User: The target is a UBC core domain-containing protein from a eukaryote.

Target sequence: MTLGSSGAGSSVVVPRNFRLLEELERGEKGIGDGTVSYGMDDADDIYMRSWTGTIIGPHNTVHEGRIYQLKLFCDKDYPEKAPSVRFHSRINMTCVNHETGAVDPKKFGVLANWQRDYTMEHVLSQLKKDMSAQQNRKLVQPPEGTFF

Starting minibinder sequence: MKKLREKMMKEAIKNLVEIEKNGIEKATVKFPDGNYERTYDELKELIMRVFDITEEEFEEELEEAKKQ

Here is the predicted structure of the unmutated complex.
Amino acid sequence: MTLGSSGAGSSVVVPRNFRLLEELERGEKGIGDGTVSYGMDDADDIYMRSWTGTIIGPHNTVHEGRIYQLKLFCDKDYPEKAPSVRFHSRINMTCVNHETGAVDPKKFGVLANWQRDYTMEHVLSQLKKDMSAQQNRKLVQPPEGTFF
Amino acid sequence: MKKLREKMMKEAIKNLVEIEKNGIEKATVKFPDGNYERTYDELKELIMRVFDITEEEFEEELEEAKKQ
Repeated sequence: MTLGSSGAGSSVVVPRNFRLLEELERGEKGIGDGTVSYGMDDADDIYMRSWTGTIIGPHNTVHEGRIYQLKLFCDKDYPEKAPSVRFHSRINMTCVNHETGAVDPKKFGVLANWQRDYTMEHVLSQLKKDMSAQQNRKLVQPPEGTFF
Repeated sequence: MKKLREKMMKEAIKNLVEIEKNGIEKATVKFPDGNYERTYDELKELIMRVFDITEEEFEEELEEAKKQ
């Protein structure tokens, strides 16, 4: 129902910058138990493209207790198109390119089937869940504190 | 601290003026898990919260953006 058919309270298309401002606020308020988080790299970049995310490795996996830093890049077509995602902290996961740290969109469901309502939180949360998946939870990991 | 994002704030308010000028449009954007439209007031409040500005400060910046 549109409240604005009389002109008052009318809805508008949410431009990219407002979507990213909502995500910025969400990240600043803190997400859930704090095991995933993200923030904008340049505090005054009007294009809000470059972001850093953090995932704390889930319990009962080889990733446990490790702090993973990732880069997310929201290009001008975001959120119609997915962000580019790259691990900075070294990790051995099936969806992560072992040479570059890039998350392969073909191997990661959130990126493979991107929907405009998905967010950076969804990306990080699902990556964390994937660390616990059978194919990843026991993979031999590079030394903690190493980077791509 | 409150002034670290001045360029982003001014750009957001400029965009809000642009949205208002172009008329009222229907659109659906899911936030966070559903299809959402946003009202002018919701976007105004978002700006005030993110940039930690008062309504008075918002209105001053709004008037400046309208002069452009």

Expert: Every structure and binding outcome discussed here is a computational prediction, not a measurement.

User: What's the predicted binding outcome of A12L/K30S/F31M/Y36Q in the binder?

Expert: An improvement, so this candidate becomes the parent sequence. In the binder's first helix, Ala12 touches only target Phe18, whereas the longer Leu12 also reaches Asn17 and Leu21. As the pose shifts, binder Ser30 hydrogen-bonds to target Arg19 and Arg116, and binder Asn35 to Arg116. Met31 keeps only Phe31's contact with target Glu22, and position 36 makes no steady contact either way. No single replacement can take the credit.

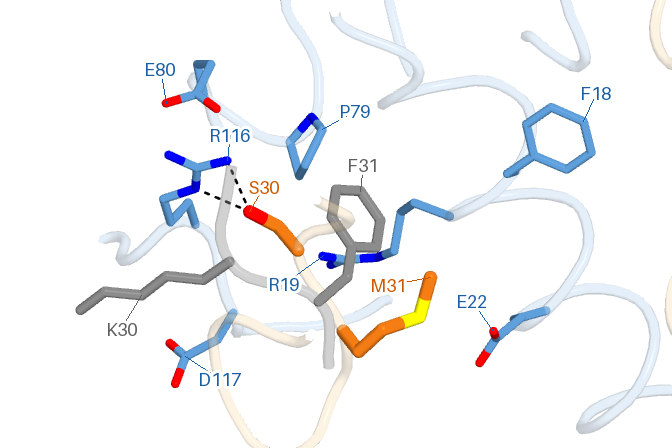
F31M and K30S near target Arg19, Glu22 and Arg116, with old side chains gray, new ones orange and target residues blue. Only one of the repeated predictions is pictured each time, with dashes for its possible hydrogen bonds; the description keeps to bonds found in a majority of the models.

User: Summarise the binding consequence of M31F.

Expert: Reduced binding is predicted, and Met31 stays. Both side chains rest against target Glu22, but with phenylalanine in this loop, binder Asn35 loses its hydrogen bond to target Arg116. Flexible methionine may accommodate the surrounding structure better than a rigid ring does.

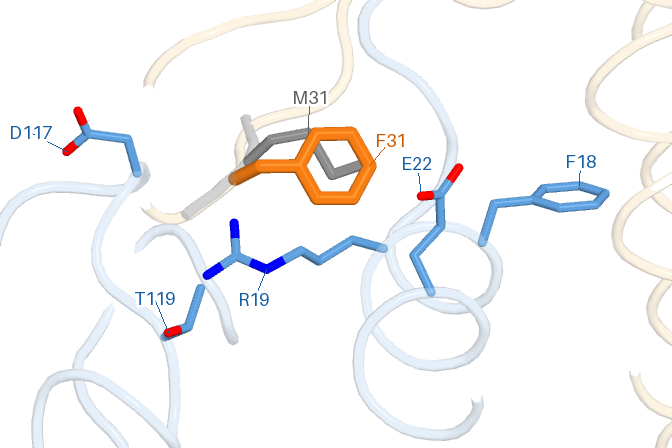
M31F with target Phe18, Arg19 and Glu22.

User: Say what L46F does to the interaction.

Expert: It is predicted to loosen it greatly, leaving no reliable bound arrangement. Leu46, in the binder's second helix, lies against Leu21, Glu22 and Glu25 on a target helix. Phenylalanine is also hydrophobic, so the likely problem is shape: a broad ring may not fit where leucine does.

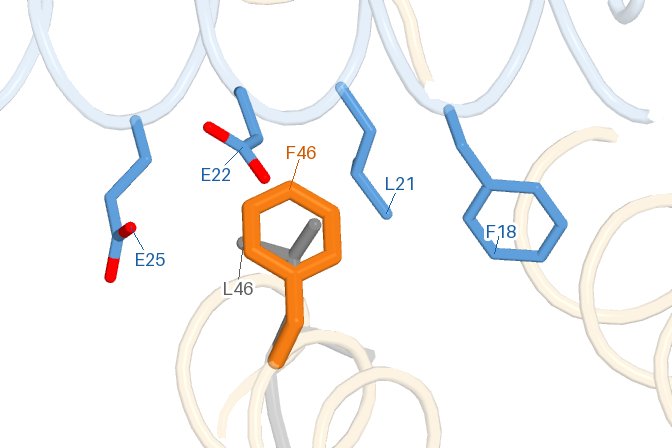
L46F overlaid on the parent's pose, beside target Leu21, Glu22 and Glu25.

User: Rank L43V/L46Y against the parent sequence: which binds more strongly?

Expert: The parent, by a wide predicted margin; the candidate finds no dependable pose. Binder Leu43 normally contacts target Phe18, which a shorter valine may struggle to reach. Tyr46 again puts a ring where phenylalanine alone is poorly tolerated, so the effect of Val43 itself remains unclear.

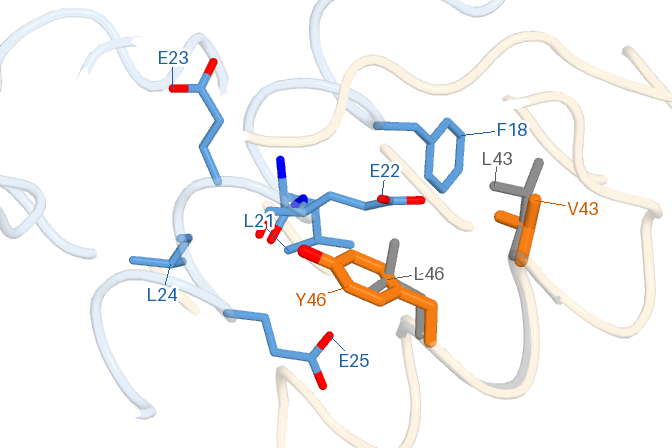
L43V/L46Y overlaid on the parent's pose, with target Phe18, Leu21 and Glu25.

User: Gain, loss or no change from L12Y/P32L?

Expert: A predicted loss. Binder Tyr12 retains target Phe18 and Leu21, reaches Met48 and hydrogen-bonds to the backbone of Arg16 and Asn17, but the pose moves. In the binder's loop, Pro32 sits against target Thr119, while Leu32 only grazes Arg19. Tyrosine's bulk or the loss of proline's rigidity could outweigh the new hydrogen bonding.

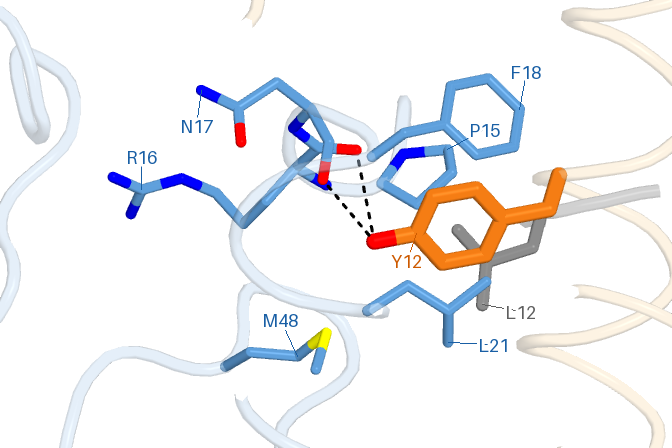
L12Y among target Arg16, Asn17, Phe18, Leu21 and Met48.

User: What's the binding outcome of E18A/R38Y?

Expert: A large predicted reduction, with no trustworthy pose. Binder Glu18 hardly contacts target Val12, but Arg38, on the binder's second strand, forms a salt bridge with target Glu22. Tyrosine cannot supply that positive charge, making it the likelier cause, though the two replacements are not separated.

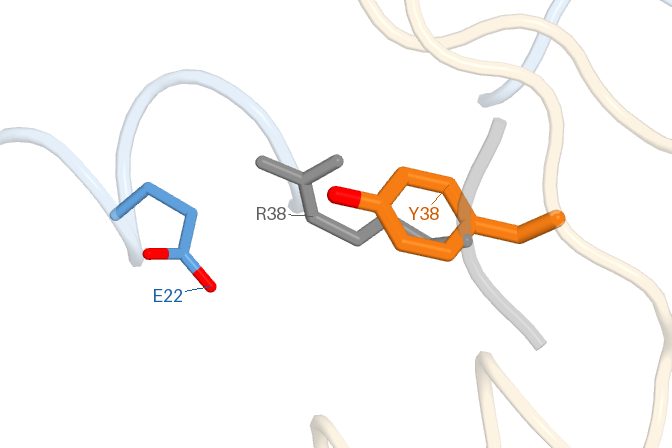
R38Y beside target Glu22.

User: Summarise the binding consequence of A27G/E37L.

Expert: Enhanced binding is predicted, and both replacements carry forward. Binder Glu37 has no steady partner, whereas Leu37 settles against Ser11 and Val13 in the target's N-terminal loop. Gly27 gives up alanine's contact with target Val14, but in the shifted pose binder Arg38 meets Val14 and makes a backbone hydrogen bond with Val12. This fit along the valine-rich stretch may offset the loss of binder Asn35's bond to target Arg116.

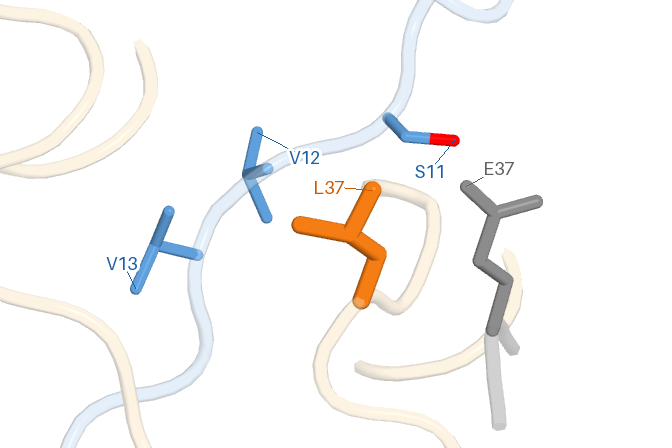
E37L with target Ser11, Val12 and Val13.

User: Say what R5S/N15D does to the interaction.

Expert: It loosens it, according to the prediction. Near the binder's N-terminus, Arg5 forms a salt bridge with target Glu28; Ser5 instead hydrogen-bonds to Ala43 and Asp44. Binder Val50 also loses contact with target Glu25, while position 15 stays peripheral. The new hydrogen bonds may be poor compensation for the charge pair, though Asp15 could contribute too.

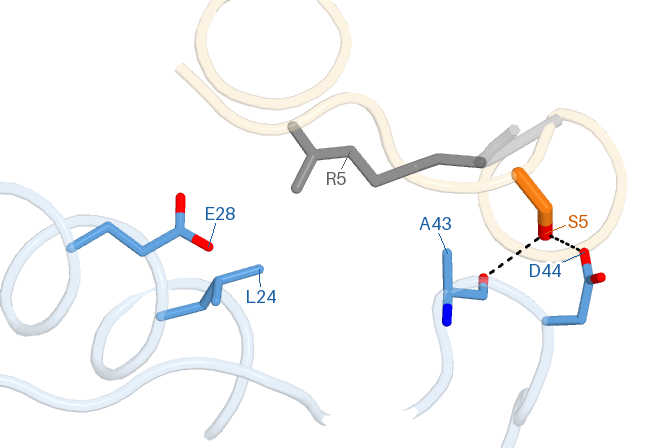
R5S near target Glu28, Ala43 and Asp44.

User: Rank K3N/R38L against the parent sequence.

Expert: The parent is predicted to bind far more strongly, and the candidate cannot be placed with confidence. Binder Lys3 only brushes target Asp44, whereas Arg38 engages Val12, Val14 and Glu22. Leucine could plausibly keep the backbone bond and hydrophobic contact, but not the salt bridge, which again points to the charge.

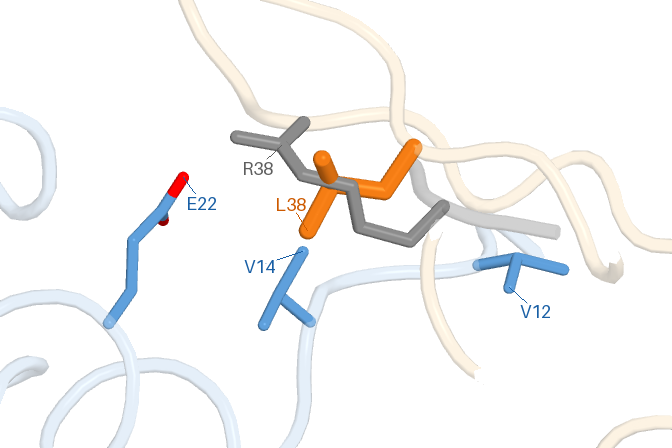
R38L with target Val12, Val14 and Glu22.

User: Gain, loss or no change from L4F/M8N/L43F/V50I?

Expert: A large predicted loss, with no convincing bound pose. Binder Leu4 is marginal to the interface, but Met8 contacts target Met40 and Met48, Leu43 contacts Phe18, and Val50 contacts Leu21 and Glu25. Polar Asn8 seems ill-suited to the methionines, and larger side chains at 43 and 50 could crowd the target helix. The responsibility cannot be divided among them.

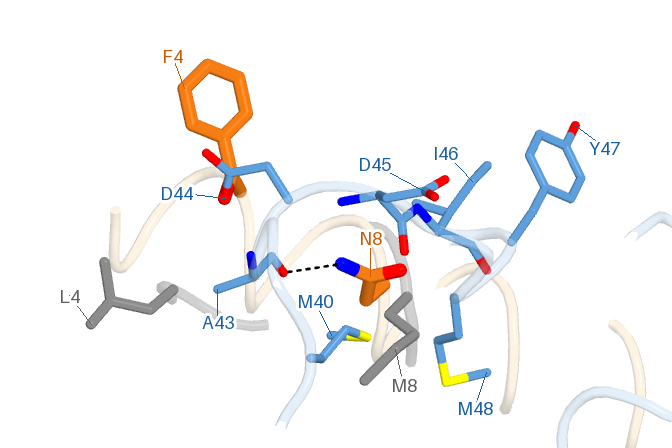
L4F and M8N near target Met40, Ala43, Asp44 and Met48.

User: What's the binding outcome of G27V/V29L?

Expert: A predicted improvement, giving a new parent sequence. On the binder's first strand, Gly27 only skims target Val13, while Val27 nestles against Val12 and Val14. Leu29 keeps Val14 but exchanges Pro15, Arg16 and Pro79 for Arg19 and Glu22.

The pose shifts, and backbone pairing with target Val12 passes from binder Arg38 to Thr28, which also hydrogen-bonds to Ser11. Binder Ile24 gains target Leu3, while Leu37 leaves Val13. Together, the larger hydrophobic side chains seem to help the first strand hold the target's loop.

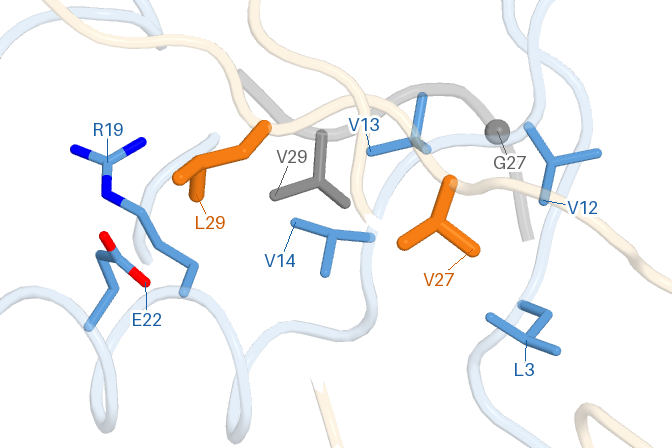
G27V/V29L, with the earlier binder overlaid on the new pose, beside target Val12, Val14, Arg19 and Glu22.

User: Summarise the binding consequence of E18I/Q36T/R38E/L43E.

Expert: Greatly reduced binding is predicted, and no credible pose emerges. Binder Glu18 touches target Met1, and Gln36 scarcely meets Arg26, but the other replacements look more disruptive. Glu38 turns an attraction to target Glu22 into a likely repulsion, and Glu43 puts charge against hydrophobic Phe18. Either might be enough.

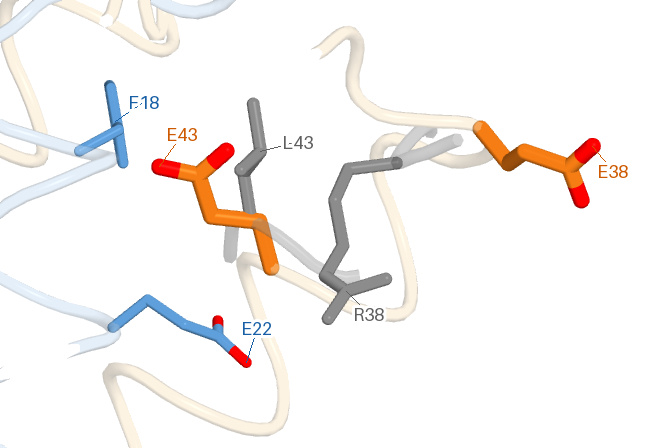
R38E and L43E overlaid on the parent's pose, with target Phe18 and Glu22.

User: Say what L4G/L43E does to the interaction.

Expert: It is predicted to loosen it severely, again without a well-defined pose. Binder Leu4 makes only glancing contact with target Ala43, so suspicion falls on Glu43, even with Arg38 intact. Burying a carboxylate against target Phe18 would cost it its surrounding water, although an effect of Gly4 cannot be excluded.

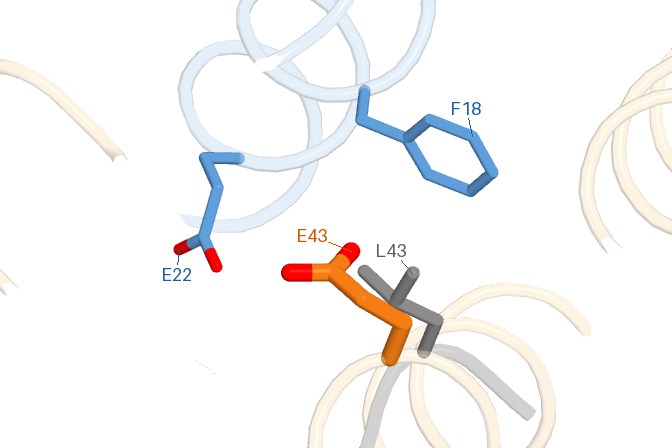
L43E near target Phe18 and Glu22.

User: Rank D33E against the parent sequence.

Expert: The candidate appears stronger in the prediction and becomes the parent. Asp33, in a binder loop, has no steady partner, but Glu33 forms a salt bridge with target Arg26. The charge is unchanged, so the extra methylene probably supplies the necessary reach. Elsewhere, binder Asn15 gains a hydrogen bond to target Asn17, while binder Ser30 loses its bond to target Arg116.

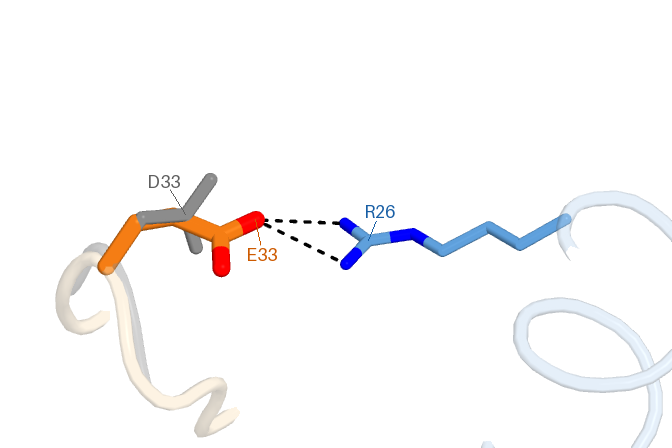
D33E beside target Arg26.

User: Gain, loss or no change from L12E/R49Q?

Expert: A large predicted loss. Binder Glu12 hydrogen-bonds to target Asn17 and still touches Leu21, but lacks leucine's contact with Phe18. Binder Gln49 trades arginine's salt bridge with target Glu25 for a hydrogen bond. Weaker hydrophobic contact and the missing charge pair may both matter, apparently outweighing any relief from Arg49's closeness to positively charged target Lys29.

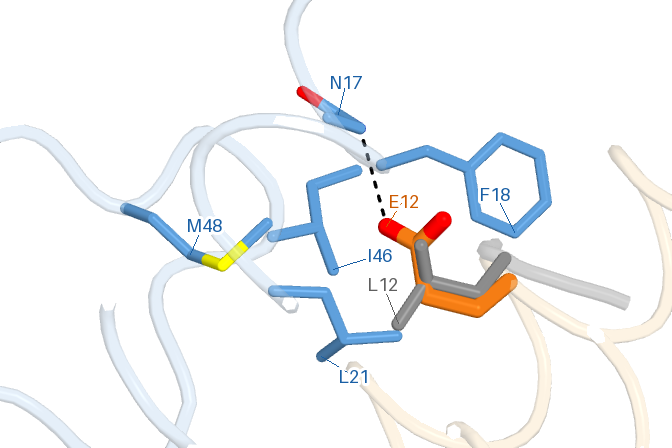
L12E with target Asn17, Phe18 and Leu21.

User: What's the binding outcome of M1G/M8L?

Expert: No meaningful shift is predicted, so the parent sequence stays. Binder position 1 has no steady contact in either form. Leu8 preserves methionine's contacts with target Met40 and Met48 and adds Ile46, suggesting that this patch accepts either hydrophobic side chain.

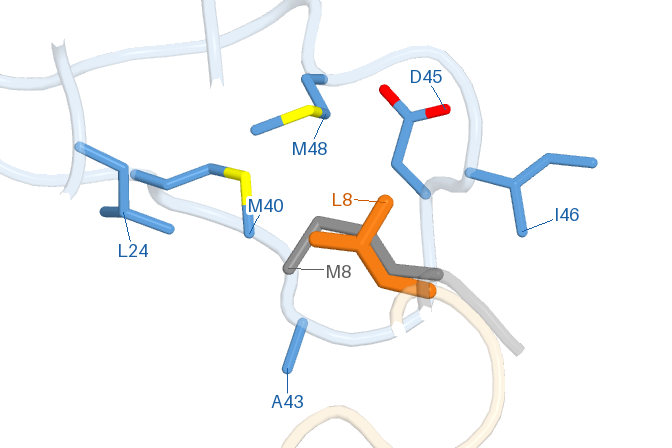
M8L among target Met40, Ile46 and Met48.

User: Which design comes out best overall?

Expert: The one carrying A12L/A27V/V29L/K30S/F31M/D33E/Y36Q/E37L. It is predicted to bind far better than the starting design, with a confidently modelled interface.

Final sequence: MKKLREKMMKELIKNLVEIEKNGIEKVTLSMPEGNQLRTYDELKELIMRVFDITEEEFEEELEEAKKQ

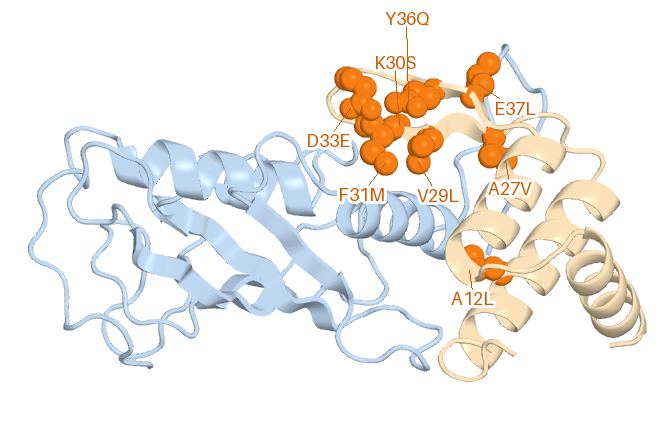
The final complex, with the target pale blue, the binder pale orange and side chains that differ from the start as orange spheres.

User: What does this target want from a binder?

Expert: The predictions favor medium-sized hydrophobic side chains against the target helix bearing Phe18 and Leu21. Binder Leu12, Leu43 and Leu46 serve here, supported by Leu16, Ile47, Val50 and Phe51. Methionine or leucine at binder position 8 suits the nearby target Met40 and Met48.

Along the target's N-terminal loop, they favor binder Val27 and Leu29 against the valines, with Thr28 pairing backbone to backbone. In the binder loop that follows, methionine is preferred to phenylalanine at 31, and glutamate to aspartate at 33, where it reaches target Arg26. Binder Arg5, Arg38 and Arg49 complement target Glu28, Glu22 and Glu25, respectively.

The predictions argue against aromatic rings at binder position 46, glutamate at 12 or 43, and removing those arginines. Only the preferences at 31, 33 and 46 rest on single replacements; the others are inferred from combined changes and modelled contacts.